# Nanobody mutations against a VRR-NUC domain-containing protein

Target, a VRR-NUC domain-containing protein from Leptotrichiaceae: MNEKSLENKIKKHLKDNKHYYIKTHGSVFGKAGVPDLVACIDGKFIGIELKNPNGKGKISKLQIYNLDAILQSGGCTLLTDNYGDYIDFYNEITKKN

Starting nanobody, numbered sequentially along the chain: QVQLVESGGGLVQAEGSLRLSCLVSGDIFRFAKLGWYRQAPGKQREFVARINNIGVERYADSVRGRFTISKDNSKKTLYLQMGSLQPEDTAVYYCRLRFPGDYWGQGTQVTVSS

In silico complex, binder last:
């Protein structure tokens, strides 16, 4: 599965569960290194950074900065190269107490 | 460059406990997939436990219920708490950062005497 295929599966899962999301296309209003997908799930701000499923995905300092900024703000983040990680993440952030 | 340094190995009696630590350099630690592997003499390296960036833990069947993986993001340290140790747990234990990238520590020896 390539990165686009992974992205499409995640977007479909978000849509099927009626969650609002935005696919970022490089920069968002001048910001660089933003996560590939941002979503609102159960009132939480979610940032998802996707990497090529070859297992060697690199992450830039700017991408790390944006993921940290989301966490610092009380959001949730995922850095992944596979769909199973996304499902585990989704189940964790949506599980009830 | 990511570096992983294991510590906490040693000689312990059967049924004893040890806690392994792995210090990881770099700012990627909290977002990384991390794990422990081991290699006994004459055997292939095998999976022991892993934890992903959201805290989901997985264990090999041979250690389930006896070993606990955890991490401390502020200290950039991965842990393996090993309990009820048996002679077959004797091995060199390796810390791994599997994603992003793929990095291994140098290993720490655990020897369990009967």
């Amino acid at each position: 599965m390539n990165e686009k295929s992974l992205e499409n599966k995640i977007k479909k899962h978000l849509k099927d569960n009626k969650h609002y999301y935005i696919k970022t296309h490089g920069s968002v209003f001048g910001k660089a290194g933003v996560p590939d997908l941002v979503a609102c799930i159960d009132g939480k701000f979610i940032g998802i950074e996707l990497k090529n499923p070859n297992g060697k995905g690199k992450i830039s300092k700017l991408q790390i900065y944006n993921l940290d900024a989301i966490l610092q703000s009380g959001g949730c983040t995922l850095l992944t190269d596979n769909y199973g990680d996304y499902i585990d993440f989704y189940n964790e952030i949506t599980k009830k107490n | 460059q990511v570096q992983l340094v294991e510590s906490g190995g040693g000689l312990v009696q059967a049924e004893g406990s040890l806690r392994l630590s792995c210090l990881v350099s770099g700012d990627i630690f909290r977002f990384a997939k991390l794990g422990w592997y081991r290699q006994a003499p004459g055997k292939q390296r095998e999976f022991v436990a892993r934890i992903n960036n959201i805290g989901v833990e997985r264990y090999a069947d041979s250690v389930r219920g006896r070993f606990t993986i955890s991490k401390d993001n502020s200290k950039k340290t991965l842990y393996l708490q090993m309990g009820s140790l048996q002679p077959e747990d004797t091995a060199v234990y390796y810390c791994r950062l599997r994603f992003p990238g793929d990095y291994w520590g140098q290993g720490t020896q655990v020897t369990v005497s009967s």

Every structure and outcome here was computed, and binding was never measured.

## CDR1 and CDR3 contacts

The first mutant, D27Y + V56H + F99W, gave a large predicted loss. Originally, the binder's D27 lay against target I64, V56 grazed target D88, and F99 rested on target K51, L79, T80 and D81. All three replacements were bulkier, so crowding was plausible, but the mutant could not be placed reliably enough to tell.

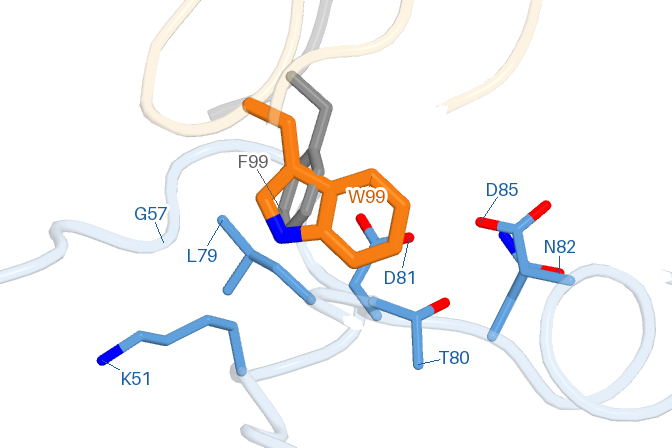
F99W laid onto the earlier pose near target K51, L79, T80 and D81, with the old side chain gray, the new one orange and target residues blue. Dashes in these pictures mark polar contacts in a single prediction; the description keeps to bonds found in a majority of the models.

With I28L + F31N in CDR1, computed binding was about unchanged, and the starting design stayed the running best. F31 had covered target I64, L67, D68 and L71 on a helix, plus L79 on a strand. Asparagine kept L67 and hydrogen bonded to target D68 and T77, while L28 kept target I64 but lost I59. The polar bonds may have offset the lost nonpolar contact.

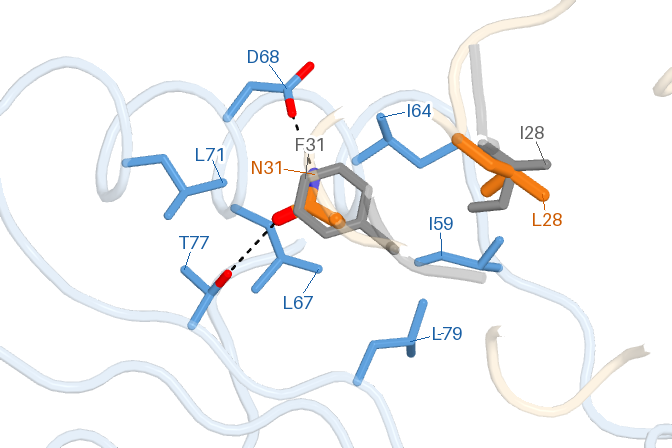
F31N and I28L beside target I59, I64, L67, D68 and T77.

F31R + R98Y was disfavored by the calculation. It put a charge where the binder's F31 had met a mostly hydrophobic patch, and a ring where R98 in CDR3 had only brushed target G55. Burying arginine among leucines may have been costly, although the binding geometry was too uncertain to confirm it.

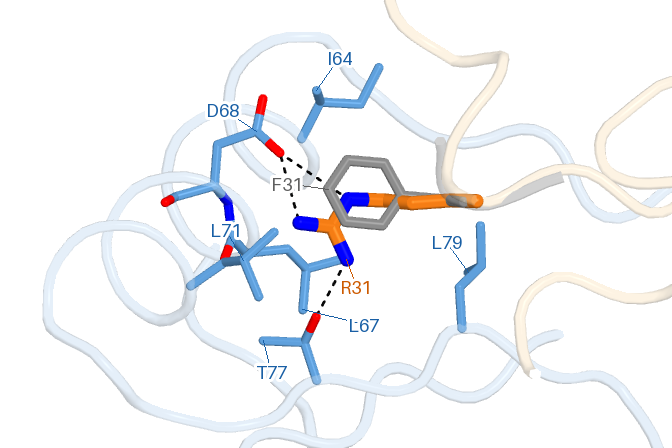
F31R with target I64, L67, D68, L71 and L79.

Predicted binding was also weaker for D27T + F99M + P100W. The binder's P100 had sat against target I59 and L79, where tryptophan would need much more room, and methionine replaced the neighboring ring with a flexible chain. No dependable complex emerged to separate these effects from the change beside target I64.

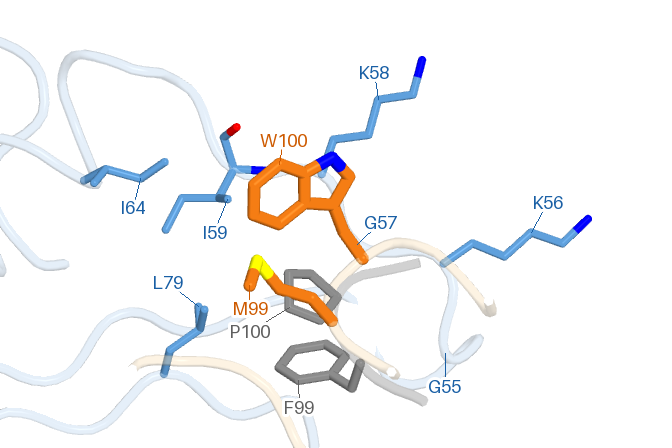
P100W and F99M laid onto the earlier pose near target G57, K58, I59 and L79.

R30K + I54L + F99A produced a predicted gain and became the running best. The binder's K30 formed a salt bridge with target D68, which arginine had hardly reached, and L54 in CDR2 kept isoleucine's contacts with target F89 and E92. A99 only skimmed target L79 and T80.

The nanobody also shifted, bringing its I28 onto target L79 and V56 onto E92, while its K33 and R58 lost salt bridges to target D81 and D88, respectively. Removing the ring may have allowed a better overall fit, but no mutation could be credited alone.

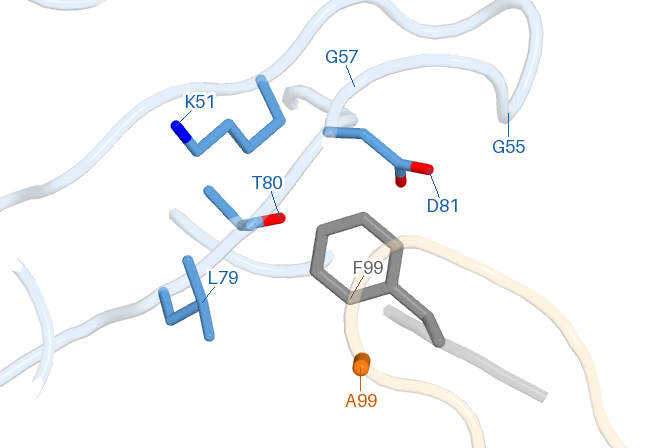
F99A beside target K51, L79, T80 and D81.

## The target's helices and the L79 strand

On this new background, F31R + L54F made the modelled interaction much weaker. It altered two nonpolar contacts together: the binder's F31 on target L67, L71 and L79, and its L54 against F89. The mutant's placement was unreliable, leaving both the new charge and the larger ring as possible causes.

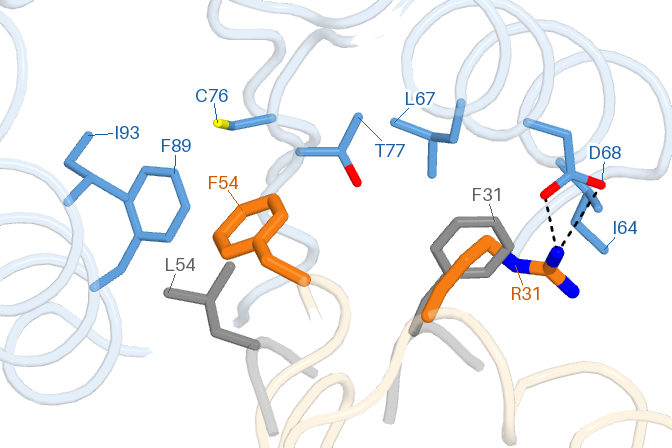
L54F and F31R with target L67, D68, T77, F89 and I93.

F31L alone sent computed binding sharply down. Leucine touched target I64 and L67 but gave up the ring's contacts with D68, L71 and L79, and the binder's D27 and K33 lost some contact too. Hydrophobicity alone apparently did not suffice: leucine offered neither the breadth of phenylalanine nor the hydrogen bonds that asparagine had made.

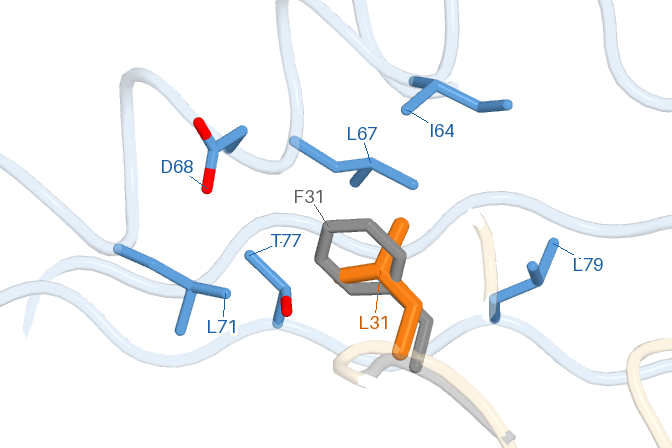
F31L among target I64, L67, D68, L71 and L79.

The calculation strongly disfavored D27L + I28T + N53D. In the running best, the binder's D27 touched target I64, I28 lay on I59 and L79, and N53 hydrogen bonded to the backbone of T77. Threonine would offer less nonpolar surface, and aspartate cannot donate a hydrogen bond as asparagine can. These remained guesses, since no convincing arrangement was found.

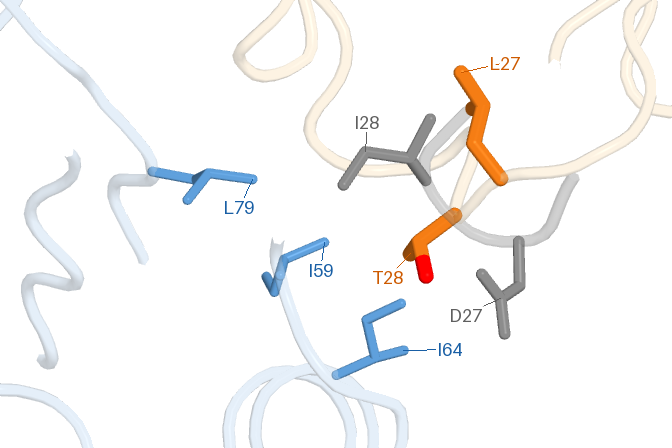
I28T and D27L laid onto the earlier pose near target I59, I64 and L79.

## CDR3 and the surface around target D81

R98K + A99F came out as a predicted loss. The binder's R98 had been forming a salt bridge with target D85, whereas lysine found no stable partner. F99 regained target K51, L79, T80 and D81, but the binder's I28 and F31 both came off L79. Restoring the ring may have improved local contact at the expense of CDR1.

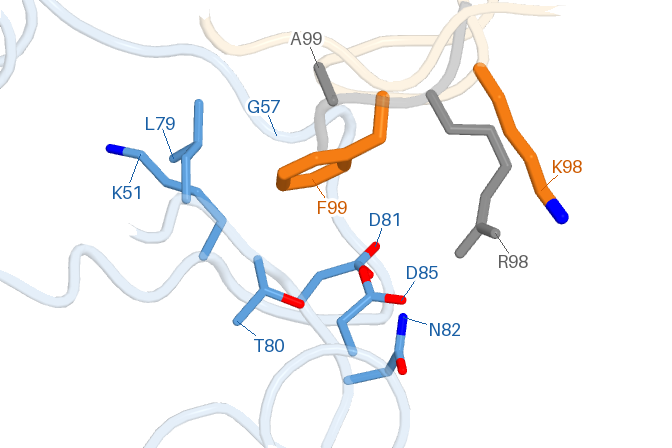
A99F and R98K near target K51, L79, D81 and D85.

Predicted binding was stronger with K33I + A99P, which was carried forward. The binder's I33 still touched target D85, though without lysine's salt bridge. P99 reached target K51, L79, T80 and D81, displacing the neighboring P100 from most of that surface. In CDR2, R50 and R58 both gained salt bridges to target D88. Proline may have filled the site compactly while stiffening the loop, but its share of the gain was not isolated.

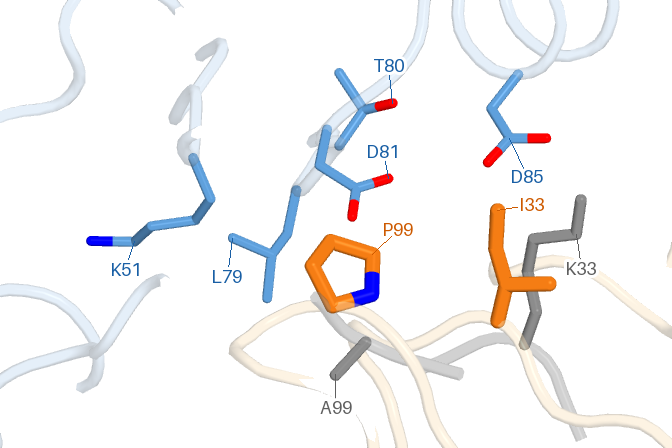
A99P and K33I with target K51, L79, T80, D81 and D85.

A large predicted loss followed I28A + P100I. The binder's I28 had spanned target I59, I64 and L79, and alanine scarcely reached even I64. I100 contacted target I59 and L79, where proline had met K58 and I59. The hydrophobic contact removed from CDR1 was a likely cost, though the branched side chain in CDR3 may also have fitted poorly.

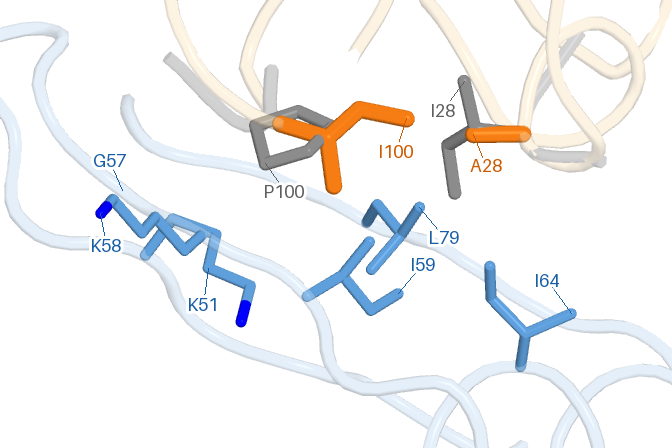
P100I and I28A near target K58, I59, I64 and L79.

For F31Y + I33Q + N52T, the modelled interaction got weaker. The binder's Y31 hydrogen bonded to the side chain and backbone of target D68, and Q33 to the backbone of L79, while position 52 stayed peripheral. However, both Y31 and I28 lost contact with target L79. The added hydrogen bonds apparently did not make up for the lost packing.

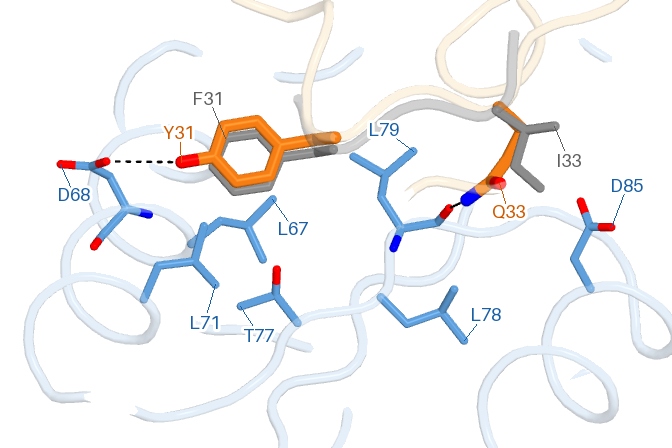
F31Y and I33Q with target L67, D68, L71, L79 and D85.

I28L + R98K + P99A was heavily disfavored by the calculation. The binder's L28 only grazed target I59 and L79, and A99 gave up nearly all of proline's contacts. K98 paired with target D85, replacing arginine's bonds to D81 and the backbone of target P53. The binder's G101 also lost its backbone hydrogen bond to target G57, suggesting that CDR3 had slipped as a whole.

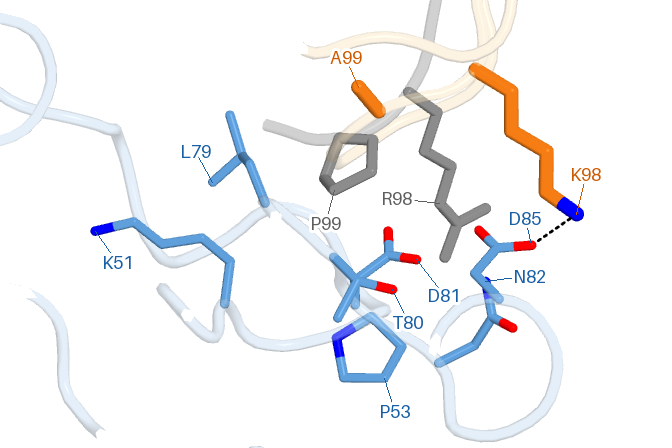
R98K and P99A near target K51, P53, L79, D81 and D85.

## CDR2 and target D88 and F89

Computed binding dropped steeply with I28V + R50Y. Valine shortened the binder side chain lying on target I59, I64 and L79, and tyrosine removed the charge that had paired with target D88. Either could have mattered, and the predicted complex was too uncertain to distinguish them.

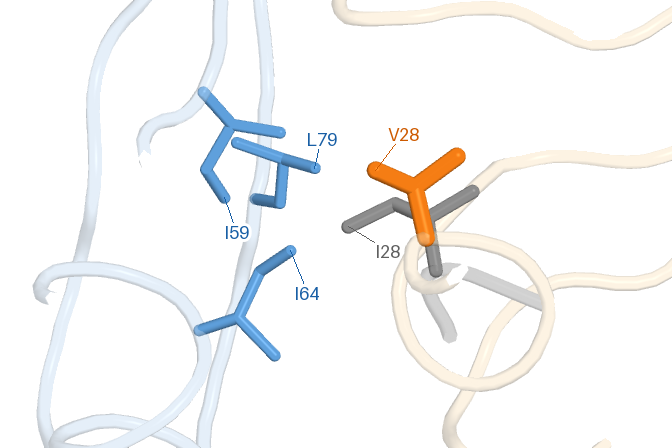
I28V beside target I59, I64 and L79.

N52D + L54N left predicted binding much weaker. The binder's N52 had been at the edge of target D88 and F89, and aspartate made no lasting contact, possibly because D88 repelled it. N54 still touched target F89 but lost E92, and its polar amide was probably a poorer partner for that ring than leucine.

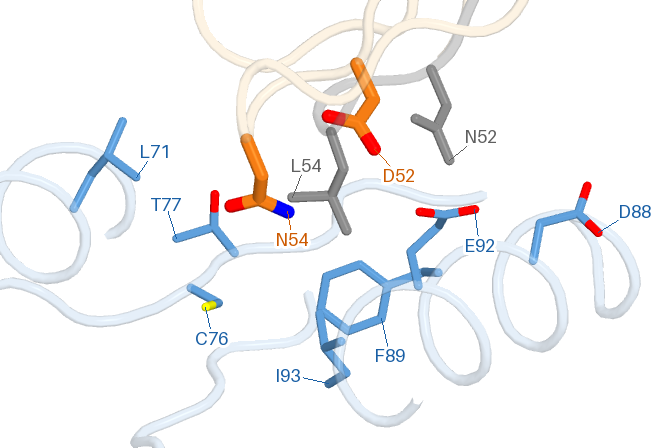
L54N and N52D near target D88, F89, E92 and I93.

## The CDR3 tip and target K51, I59 and L79

The single mutation P99R caused a large predicted loss. Arginine formed salt bridges with target D81 and D85 but left K51 and L79. The binder's R98 lost contacts with target D81 and P53, and its I28 came off target I59. A second arginine may have competed with R98 for the same acidic patch, while removing proline may have loosened the loop.

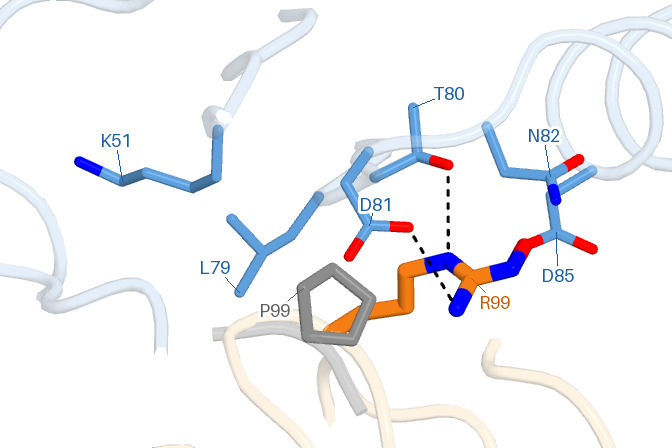
P99R with target T80, D81, N82 and D85.

P100A was favored by the calculation and became the running best. Proline had touched target K58 and I59, and the smaller alanine reached K51 and L79 as well. The binder's R98 gained a salt bridge to target D85 and Y103 a hydrogen bond to target K58, although a few contacts went, including binder I28 with target I64. Removing the second consecutive proline probably let CDR3 settle closer.

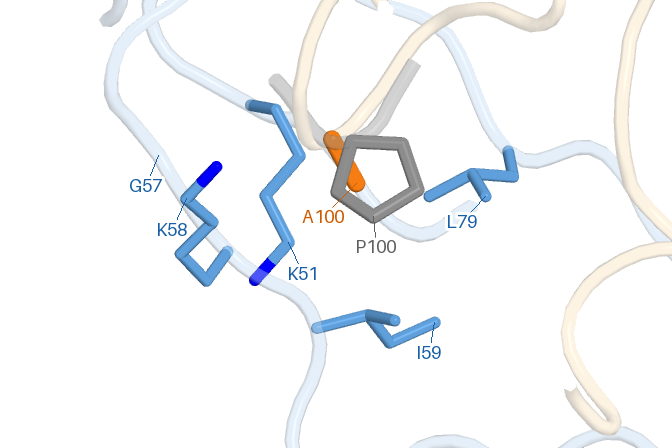
P100A among target K51, G57, K58, I59 and L79.

With I28T + N53E + P99K, the modelled interaction became far weaker. These mutations put polar or charged groups in place of the binder's I28 and P99, both on target L79, and replaced the N53 amide bonded to the backbone of target T77. No trustworthy placement was obtained, so the cause stayed unresolved.

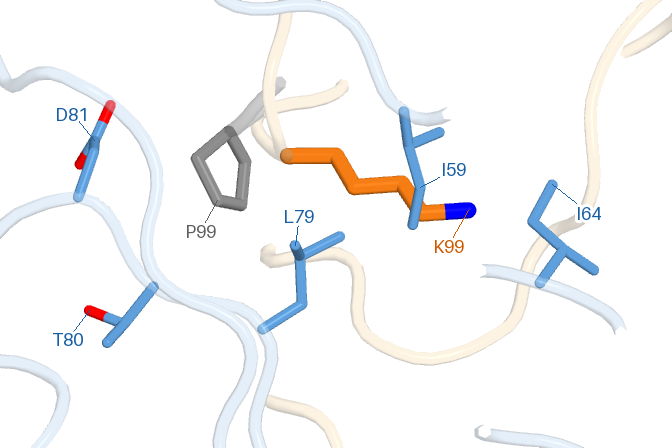
P99K laid onto the earlier pose near target L79, T80 and D81.

## The whole interface

The best design overall carried R30K + K33I + I54L + F99P + P100A. Its interface was modelled with confidence, and its predicted binding was much stronger than that of the starting design.

Final sequence: QVQLVESGGGLVQAEGSLRLSCLVSGDIFKFAILGWYRQAPGKQREFVARINNLGVERYADSVRGRFTISKDNSKKTLYLQMGSLQPEDTAVYYCRLRPAGDYWGQGTQVTVSS

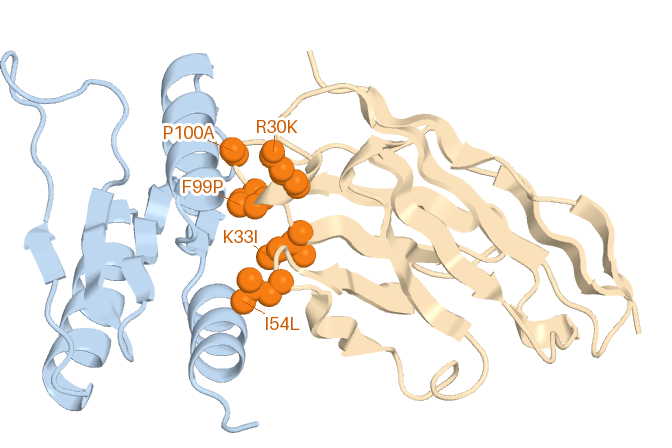
The whole final complex, with the target pale blue, the binder pale orange and side chains that differ from the start as orange spheres.

The predictions favored a binder that covered target L79 and its hydrophobic neighbors I59, L67 and L71. In CDR1, that meant isoleucine at 28 and phenylalanine at 31, with K30 pairing with target D68. Leucine at 31 was strongly disfavored, while asparagine was tolerated in one early mutant alongside I28L. In CDR3, the favored pair was a compact proline at 99 and a small alanine at 100, with the G101 backbone bonded to target G57.

Around this core, the favored design placed the binder's R98 against target D81 and D85, I33 beside D85, and R50 and R58 against D88. It kept the binder's N53 amide on the backbone of target T77 and a nonpolar L54 on target F89. Most of these preferences came from combined mutations and were less certain individually.

The calculations argued against shrinking binder position 28, adding bulk at 100, putting a positive charge at 31 or 99, or introducing acids at 52 and 53. New salt bridges and hydrogen bonds were generally not favored when they came at the cost of contact with target L79.